# Side-chain requirements of a minibinder against a putative phage metallopeptidase

The starting design was a 93-residue minibinder that laid its N-terminal loop, first strand and first helix against a bacterial target, a putative phage metallopeptidase domain-containing protein. Every structure and every effect on binding described here was predicted by computation, and none was measured.

Target sequence: MQKRPYPPENILGLEPEFDGYEFEPAPEVKKWIWDTFIQPDGELYNEDHDHISAFEGSFFEVLWASGGFIKGERLVLGQCEKVMFRAGGWQKARQELQMRRWFGHVPEYLITLDAQHCADCTDMEFCALVEHELYHIGVKRDEDGNMLMSR

Starting binder: DDDYGYEEDGNGLTSYAVKLNLMIMLRLYQSGVLTPLELGVAFNIHLSNHPDADPRDPVFQELVRILKANKDKIPDKNFKGYRRVMKRNRLPQ

Predicted complex (target, then binder):
Amino acid sequence: MQKRPYPPENILGLEPEFDGYEFEPAPEVKKWIWDTFIQPDGELYNEDHDHISAFEGSFFEVLWASGGFIKGERLVLGQCEKVMFRAGGWQKARQELQMRRWFGHVPEYLITLDAQHCADCTDMEFCALVEHELYHIGVKRDEDGNMLMSR
Amino acid sequence: DDDYGYEEDGNGLTSYAVKLNLMIMLRLYQSGVLTPLELGVAFNIHLSNHPDADPRDPVFQELVRILKANKDKIPDKNFKGYRRVMKRNRLPQ
């Protein structure tokens, strides 16, 4: 199996609930995802993600977070969000600026990964987490659960 | 649609996440990336970390079938996790 990326040490061993969250842009993870899951010769190529290749690497970006968070009594280990700023004015402008500082542009989707989990998990668990997050990109489900364009 | 995470009861990954891990393992074997020995090691580590795996899952059963068919290539110690899951579910090995 192609060697999967690991988080940088500066984001590990932190306590974000006490000291605040730290984040690191992860272009190495984005490249590995592309080569592993999106490219047809990837070891875990999945045709369900073919719609992503149409946007040639600008469609999503990846971010390390210094830890997960609790949502509904579950520890969240990863998240994929459509980048959509509901605020207007300067609040929206500040959020867009942060994306440009991290990635050089504002992506359509942002995948955020719990760095500590990813450092400690097996390679299989890392691949499974990533596959799960990729299913959130550009996919909408109808009443029968079939994939459609996400809104 | 945030099914990948830890369960509220603190037993580790959600049922969905555990199943997805098994599917990834099977796909790597089928593509020729993993040898039978490597598959046995990966499966044993996974089940040691997730002893609540569902042995009725079709992917679990297919992995077991493959490993048993290659038993001569796989050290007995790499079946410990499988035996623990089967015992926990009161099922024969």

Binder Y4 nestled among target L77, A128, L129 and H132, while binder Y6 paired backbone to backbone with target L75. Along the binder's helix, Y16, L20, I24 and L28 covered a patch that included target L44, M124, A128 and H132, and binder R27 formed a salt bridge with target E131. Each variant was made from, and compared with, the best sequence so far, called the working design. All substitutions were in the binder.

## The surface around target E125 and H132

The first variant combined Y4H and N21W. Both original residues hydrogen-bonded to the backbone of target E125, Y4 from the loop and N21 from the helix. Predicted binding was far weaker, and the binder could not be placed reliably. Lost tyrosine packing or crowding by tryptophan could each have been responsible.

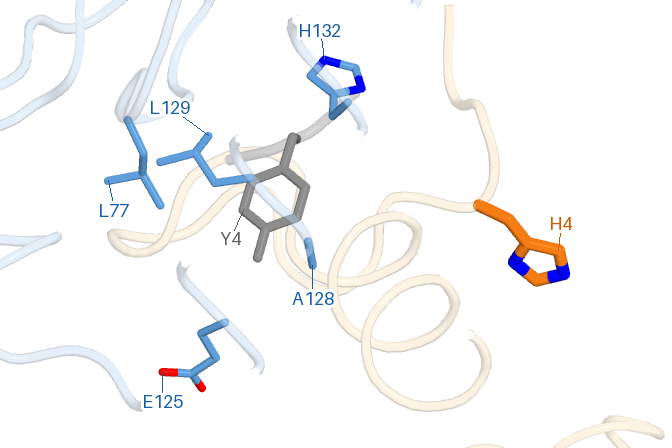
Y4H, with the old side chain in gray, the new one in orange and target L77, E125, A128, L129 and H132 in blue. Each close-up shows one of several predicted models, with close polar atoms joined by dashes; a bond that most other predictions lack is treated as absent in the text.

T14S removed a methyl group from a loop residue that only grazed target R74. The modelled interface deteriorated sharply. No dependable binding arrangement remained, which so marginal a contact did not explain.

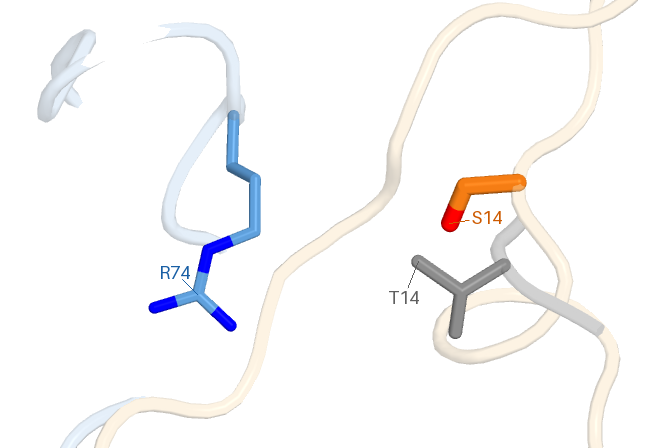
T14S beside target R74.

D3E was paired with H50F. Binder D3 lay at the fringe of target R74, and H50, in another binder loop, hydrogen-bonded to target E125. By the model, this variant was much less likely to bind, and its position was uncertain. Phenylalanine cannot make the histidine's hydrogen bond, although that effect was not isolated.

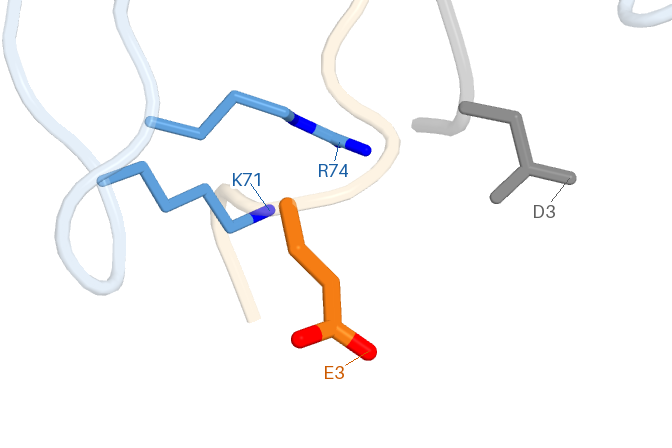
D3E with target K71 and R74.

D1N and Y4W altered the terminal residue, which had no stable partner, and the tyrosine lying between target L77 and H132. Predicted affinity fell. No trustworthy complex emerged, so a poor fit of the larger indole ring remained only a possibility.

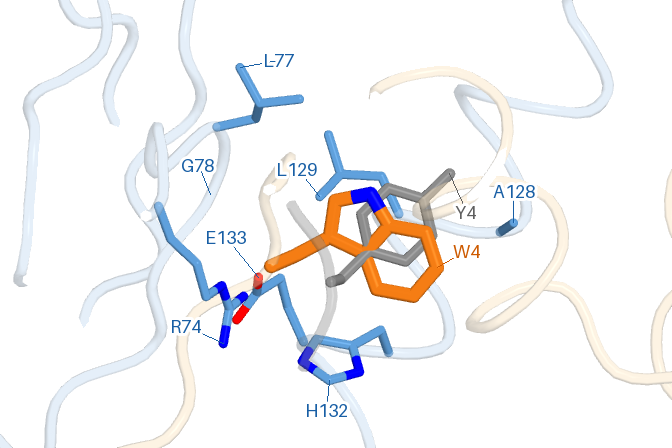
Y4W among target L77, A128, L129 and H132.

N21Y and L28W enlarged two helix residues, the first resting on target E125 and the second on target M1, L44 and M124. The result was expected to be a weaker binder and lacked a well-defined placement. Either aromatic ring may have kept the helix from seating closely.

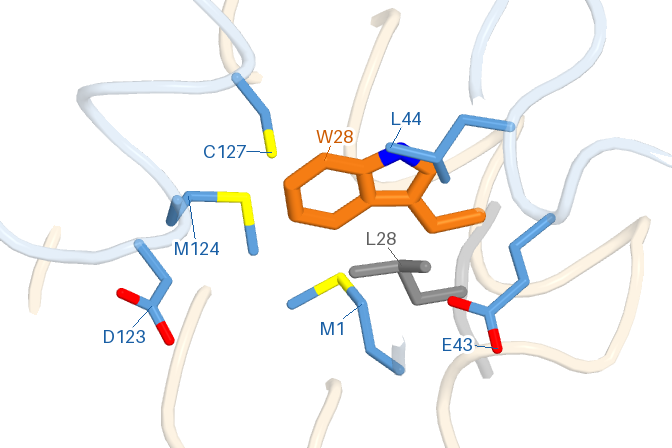
L28W near target M1, E43, L44 and M124.

D3G and Y16R removed the side chain that brushed target R74 and replaced the helix tyrosine lying against target H132. Predicted affinity dropped steeply, leaving no reliable geometry. Added loop flexibility and lost aromatic packing were both plausible causes.

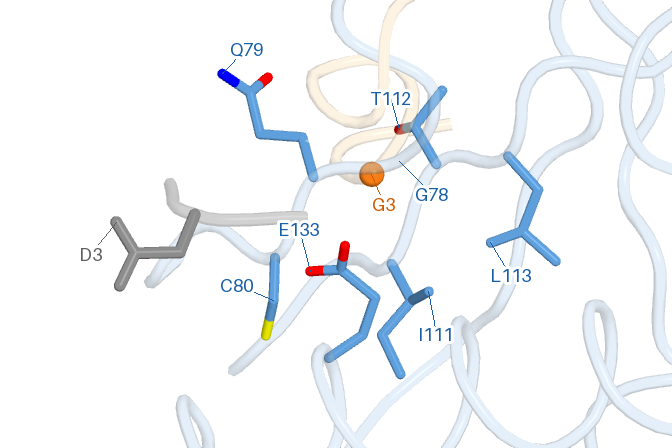
D3G with target G78, Q79, C80 and E133.

## The binder's loops and the target's K71–R74 edge

D1S and D52N each removed a negative charge from a loop position with no lasting target contact. The modelled interface improved greatly, and both substitutions entered the working design. Binder S1 made backbone hydrogen bonds to target H132 and H136, and binder E7 gained a salt bridge with target R74, while binder N52 still had no steady partner. The contacts pointed to a better-seated N-terminus, but the two contributions could not be separated.

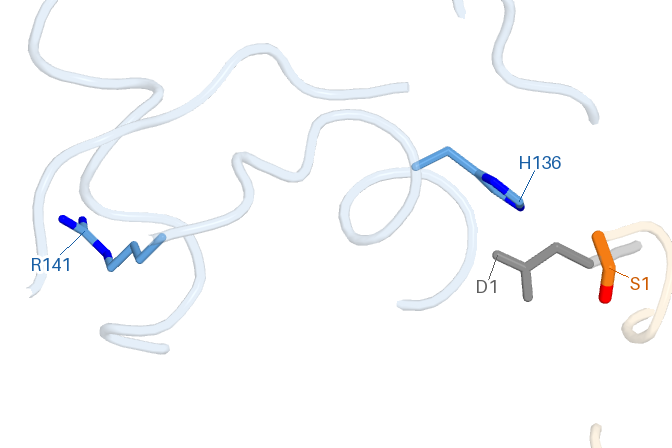
D1S near target H136 and R141.

D3E, now alone, lengthened an aspartate that in this working design formed a salt bridge with target R74. Predicted binding was weaker. The glutamate paired with target K71 instead. Binder N21 gained contact with target A128 as binder L20 lost it, and binder V33 left target E43. Since the charge was unchanged, the reach of the side chain appeared to matter.

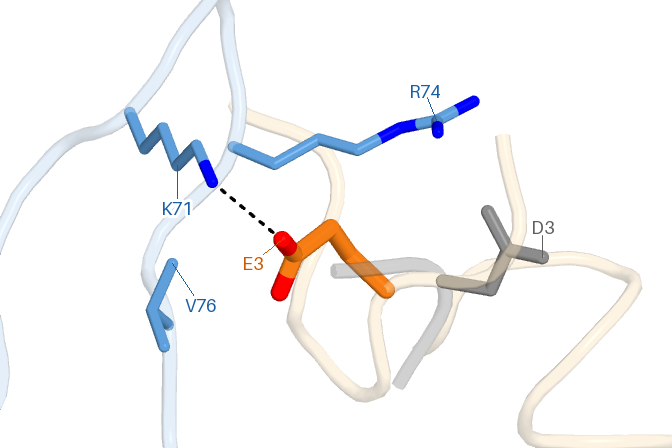
D3E alongside target K71, R74 and V76.

D2R and R27W changed two salt-bridging residues. Binder D2 paired with target K71, while binder R27 paired with target E131 and also held target L44 through packing and a hydrogen bond to its backbone. The variant was expected to be a far weaker binder and could not be positioned with confidence. Arginine would probably repel the lysine, and tryptophan cannot form an ion pair, so either change might have sufficed.

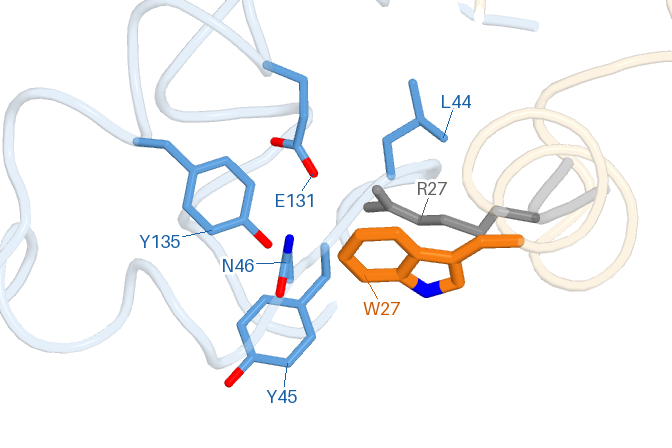
R27W with target L44, N46 and E131.

T14S was then made in the design carrying S1 and N52, where the threonine rested against target R74. Predicted affinity rose, and the serine was carried forward. It kept the R74 contact, while binder H46 gained packing and a hydrogen bond with target E125, and binder N21 reached target A128. Binder L13, L20 and M25 lost contacts with target E125, A128 and M124, respectively. Given its opposite result in the starting design, this substitution seemed to depend on the surrounding sequence.

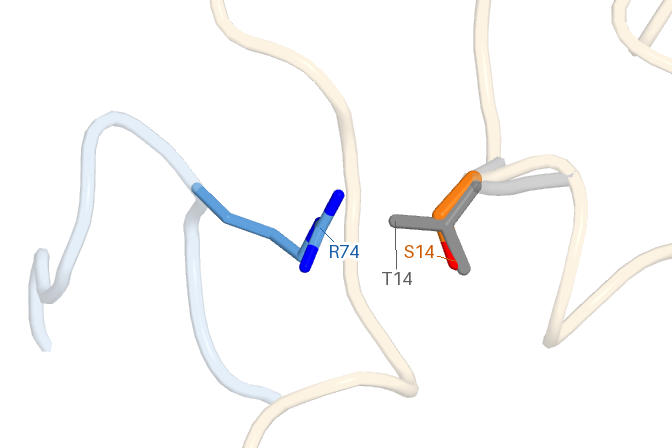
T14S and the neighboring target R74.

D3S put a neutral hydroxyl in place of the carboxylate paired with target R74. The model rated this variant much less likely to bind. Serine still hydrogen-bonded to R74, and binder Y4 gained a backbone bond with target L77. However, binder D2 no longer lay against target K71, and binder N21 lost its bond to target E125. A neutral hydrogen bond was apparently a poor replacement for the ion pair on this basic edge.

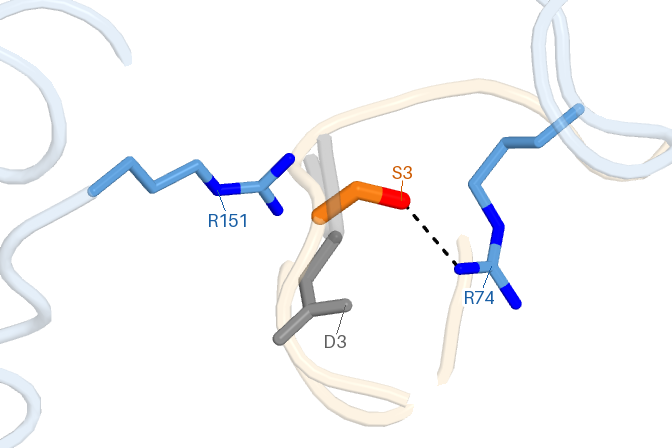
D3S with target R74 and R151.

D2L replaced an aspartate that touched target K71 and V76 and formed a salt bridge with the lysine. The modelled interface deteriorated severely, and no credible arrangement was found. Leucine offers a similar shape without the charge, which suggested that the ion pair was the important feature.

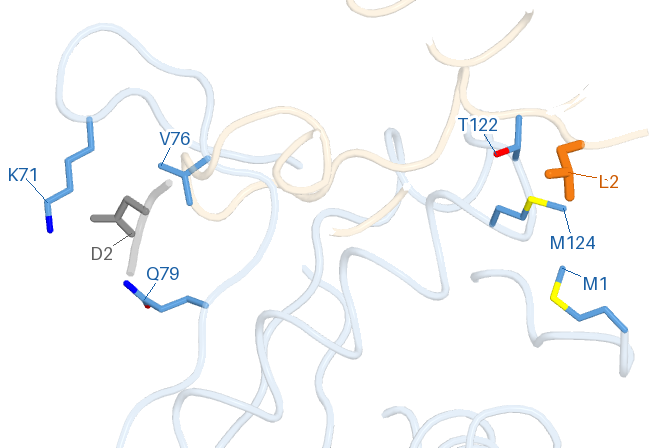
D2L with target K71, V76 and Q79.

## The contacts around target A128

Y4V shortened the residue that lay among target L77, A128, L129 and H132 and bonded to the backbone of target E125. Predicted binding was much weaker. The binder shifted, leaving V4 with a backbone hydrogen bond to target H132. Binder Y6 abandoned target L75 for L77, E125 and A128, and binder D2 lost its packing against target K71. Binder Y6 appeared to slide into the vacated tyrosine site, pulling the strand out of register.

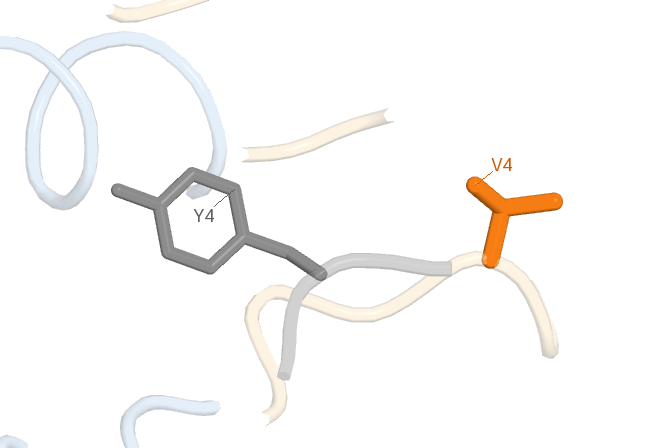
Y4V, shown with no target residue drawn.

Y4F and I24L removed the tyrosine's hydroxyl and moved the branch point of a helix side chain touching target L44, C127 and A128. Predicted affinity fell sharply, and the binder's placement became unreliable. Phenylalanine cannot supply the hydrogen bond to target E125, but altered helix packing could equally have contributed.

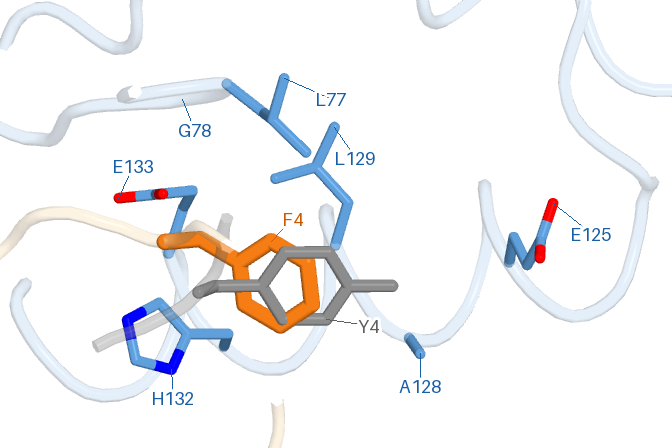
Y4F among target L77, E125, A128, L129 and H132.

N21H introduced a ring where asparagine touched target E125 and A128 and bonded to the E125 backbone. This variant was expected to be a much weaker binder. Histidine kept both packing contacts but not the hydrogen bond. Binder Y4 also lost its bond to E125, binder Y6 lost packing against target L75, and binder D2 and D3 rearranged their contacts. The ring may have been too bulky for a site so close to the Y4 hydroxyl.

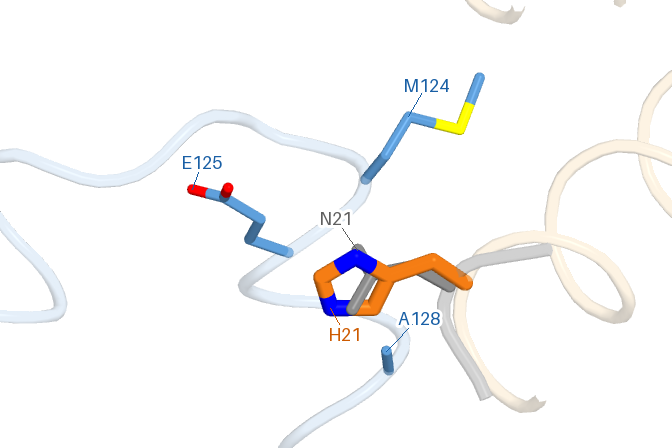
N21H beside target M124, E125 and A128.

N21T exchanged the same asparagine, with its bond to target E125, for a short, branched residue. Predicted binding was stronger, and the substitution was retained. Threonine lay against target M124 and E125 without that hydrogen bond. Binder L20, M25 and V33 gained contacts with target A128, M124 and M1, respectively, while binder H46 released E125. A compact side chain probably let the helix settle onto the hydrophobic patch, which would make size more important here than the asparagine's bond.

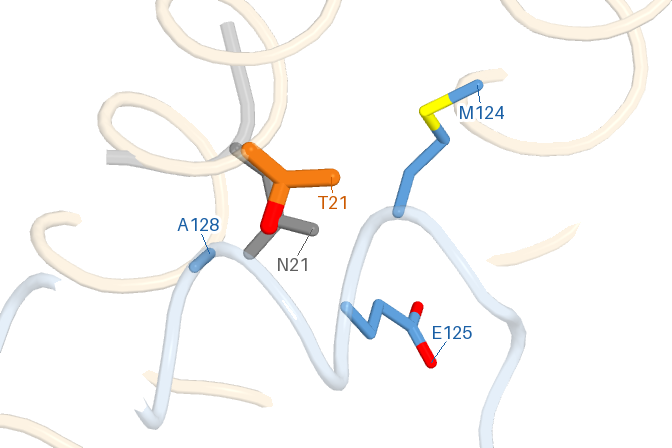
N21T beside target M124, E125 and A128.

## The interface as a whole

The best design overall carried D1S, T14S, N21T and D52N. Its interface was modelled with confidence, and its predicted binding was far stronger than that of the starting design.

Final binder: SDDYGYEEDGNGLSSYAVKLTLMIMLRLYQSGVLTPLELGVAFNIHLSNHPNADPRDPVFQELVRILKANKDKIPDKNFKGYRRVMKRNRLPQ

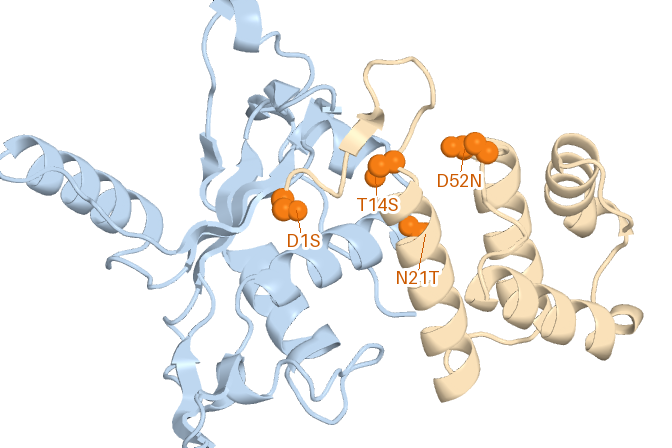
The final complex, with the target in pale blue, the binder in pale orange and side chains differing from the start as orange spheres.

The predictions favored a binder with tyrosine at position 4, its ring between target L77 and H132 and its hydroxyl reaching the E125 backbone, while binder Y6 paired with target L75. They favored aspartates at binder positions 2 and 3, facing the target's basic K71–R74 edge, and a compact threonine at position 21. Serine at 1 was favored together with asparagine at 52, and serine at 14 only once those two were present. Binder Y16, L20, I24 and L28 supplied the helix's packing, while R27 and H50 engaged target E131 and E125, although none of these binder positions was varied alone.

The changes to avoid, according to the model, were removing the charge at position 2 or 3, lengthening the acid at 3, replacing the tyrosine at 4 and placing a ring at 21.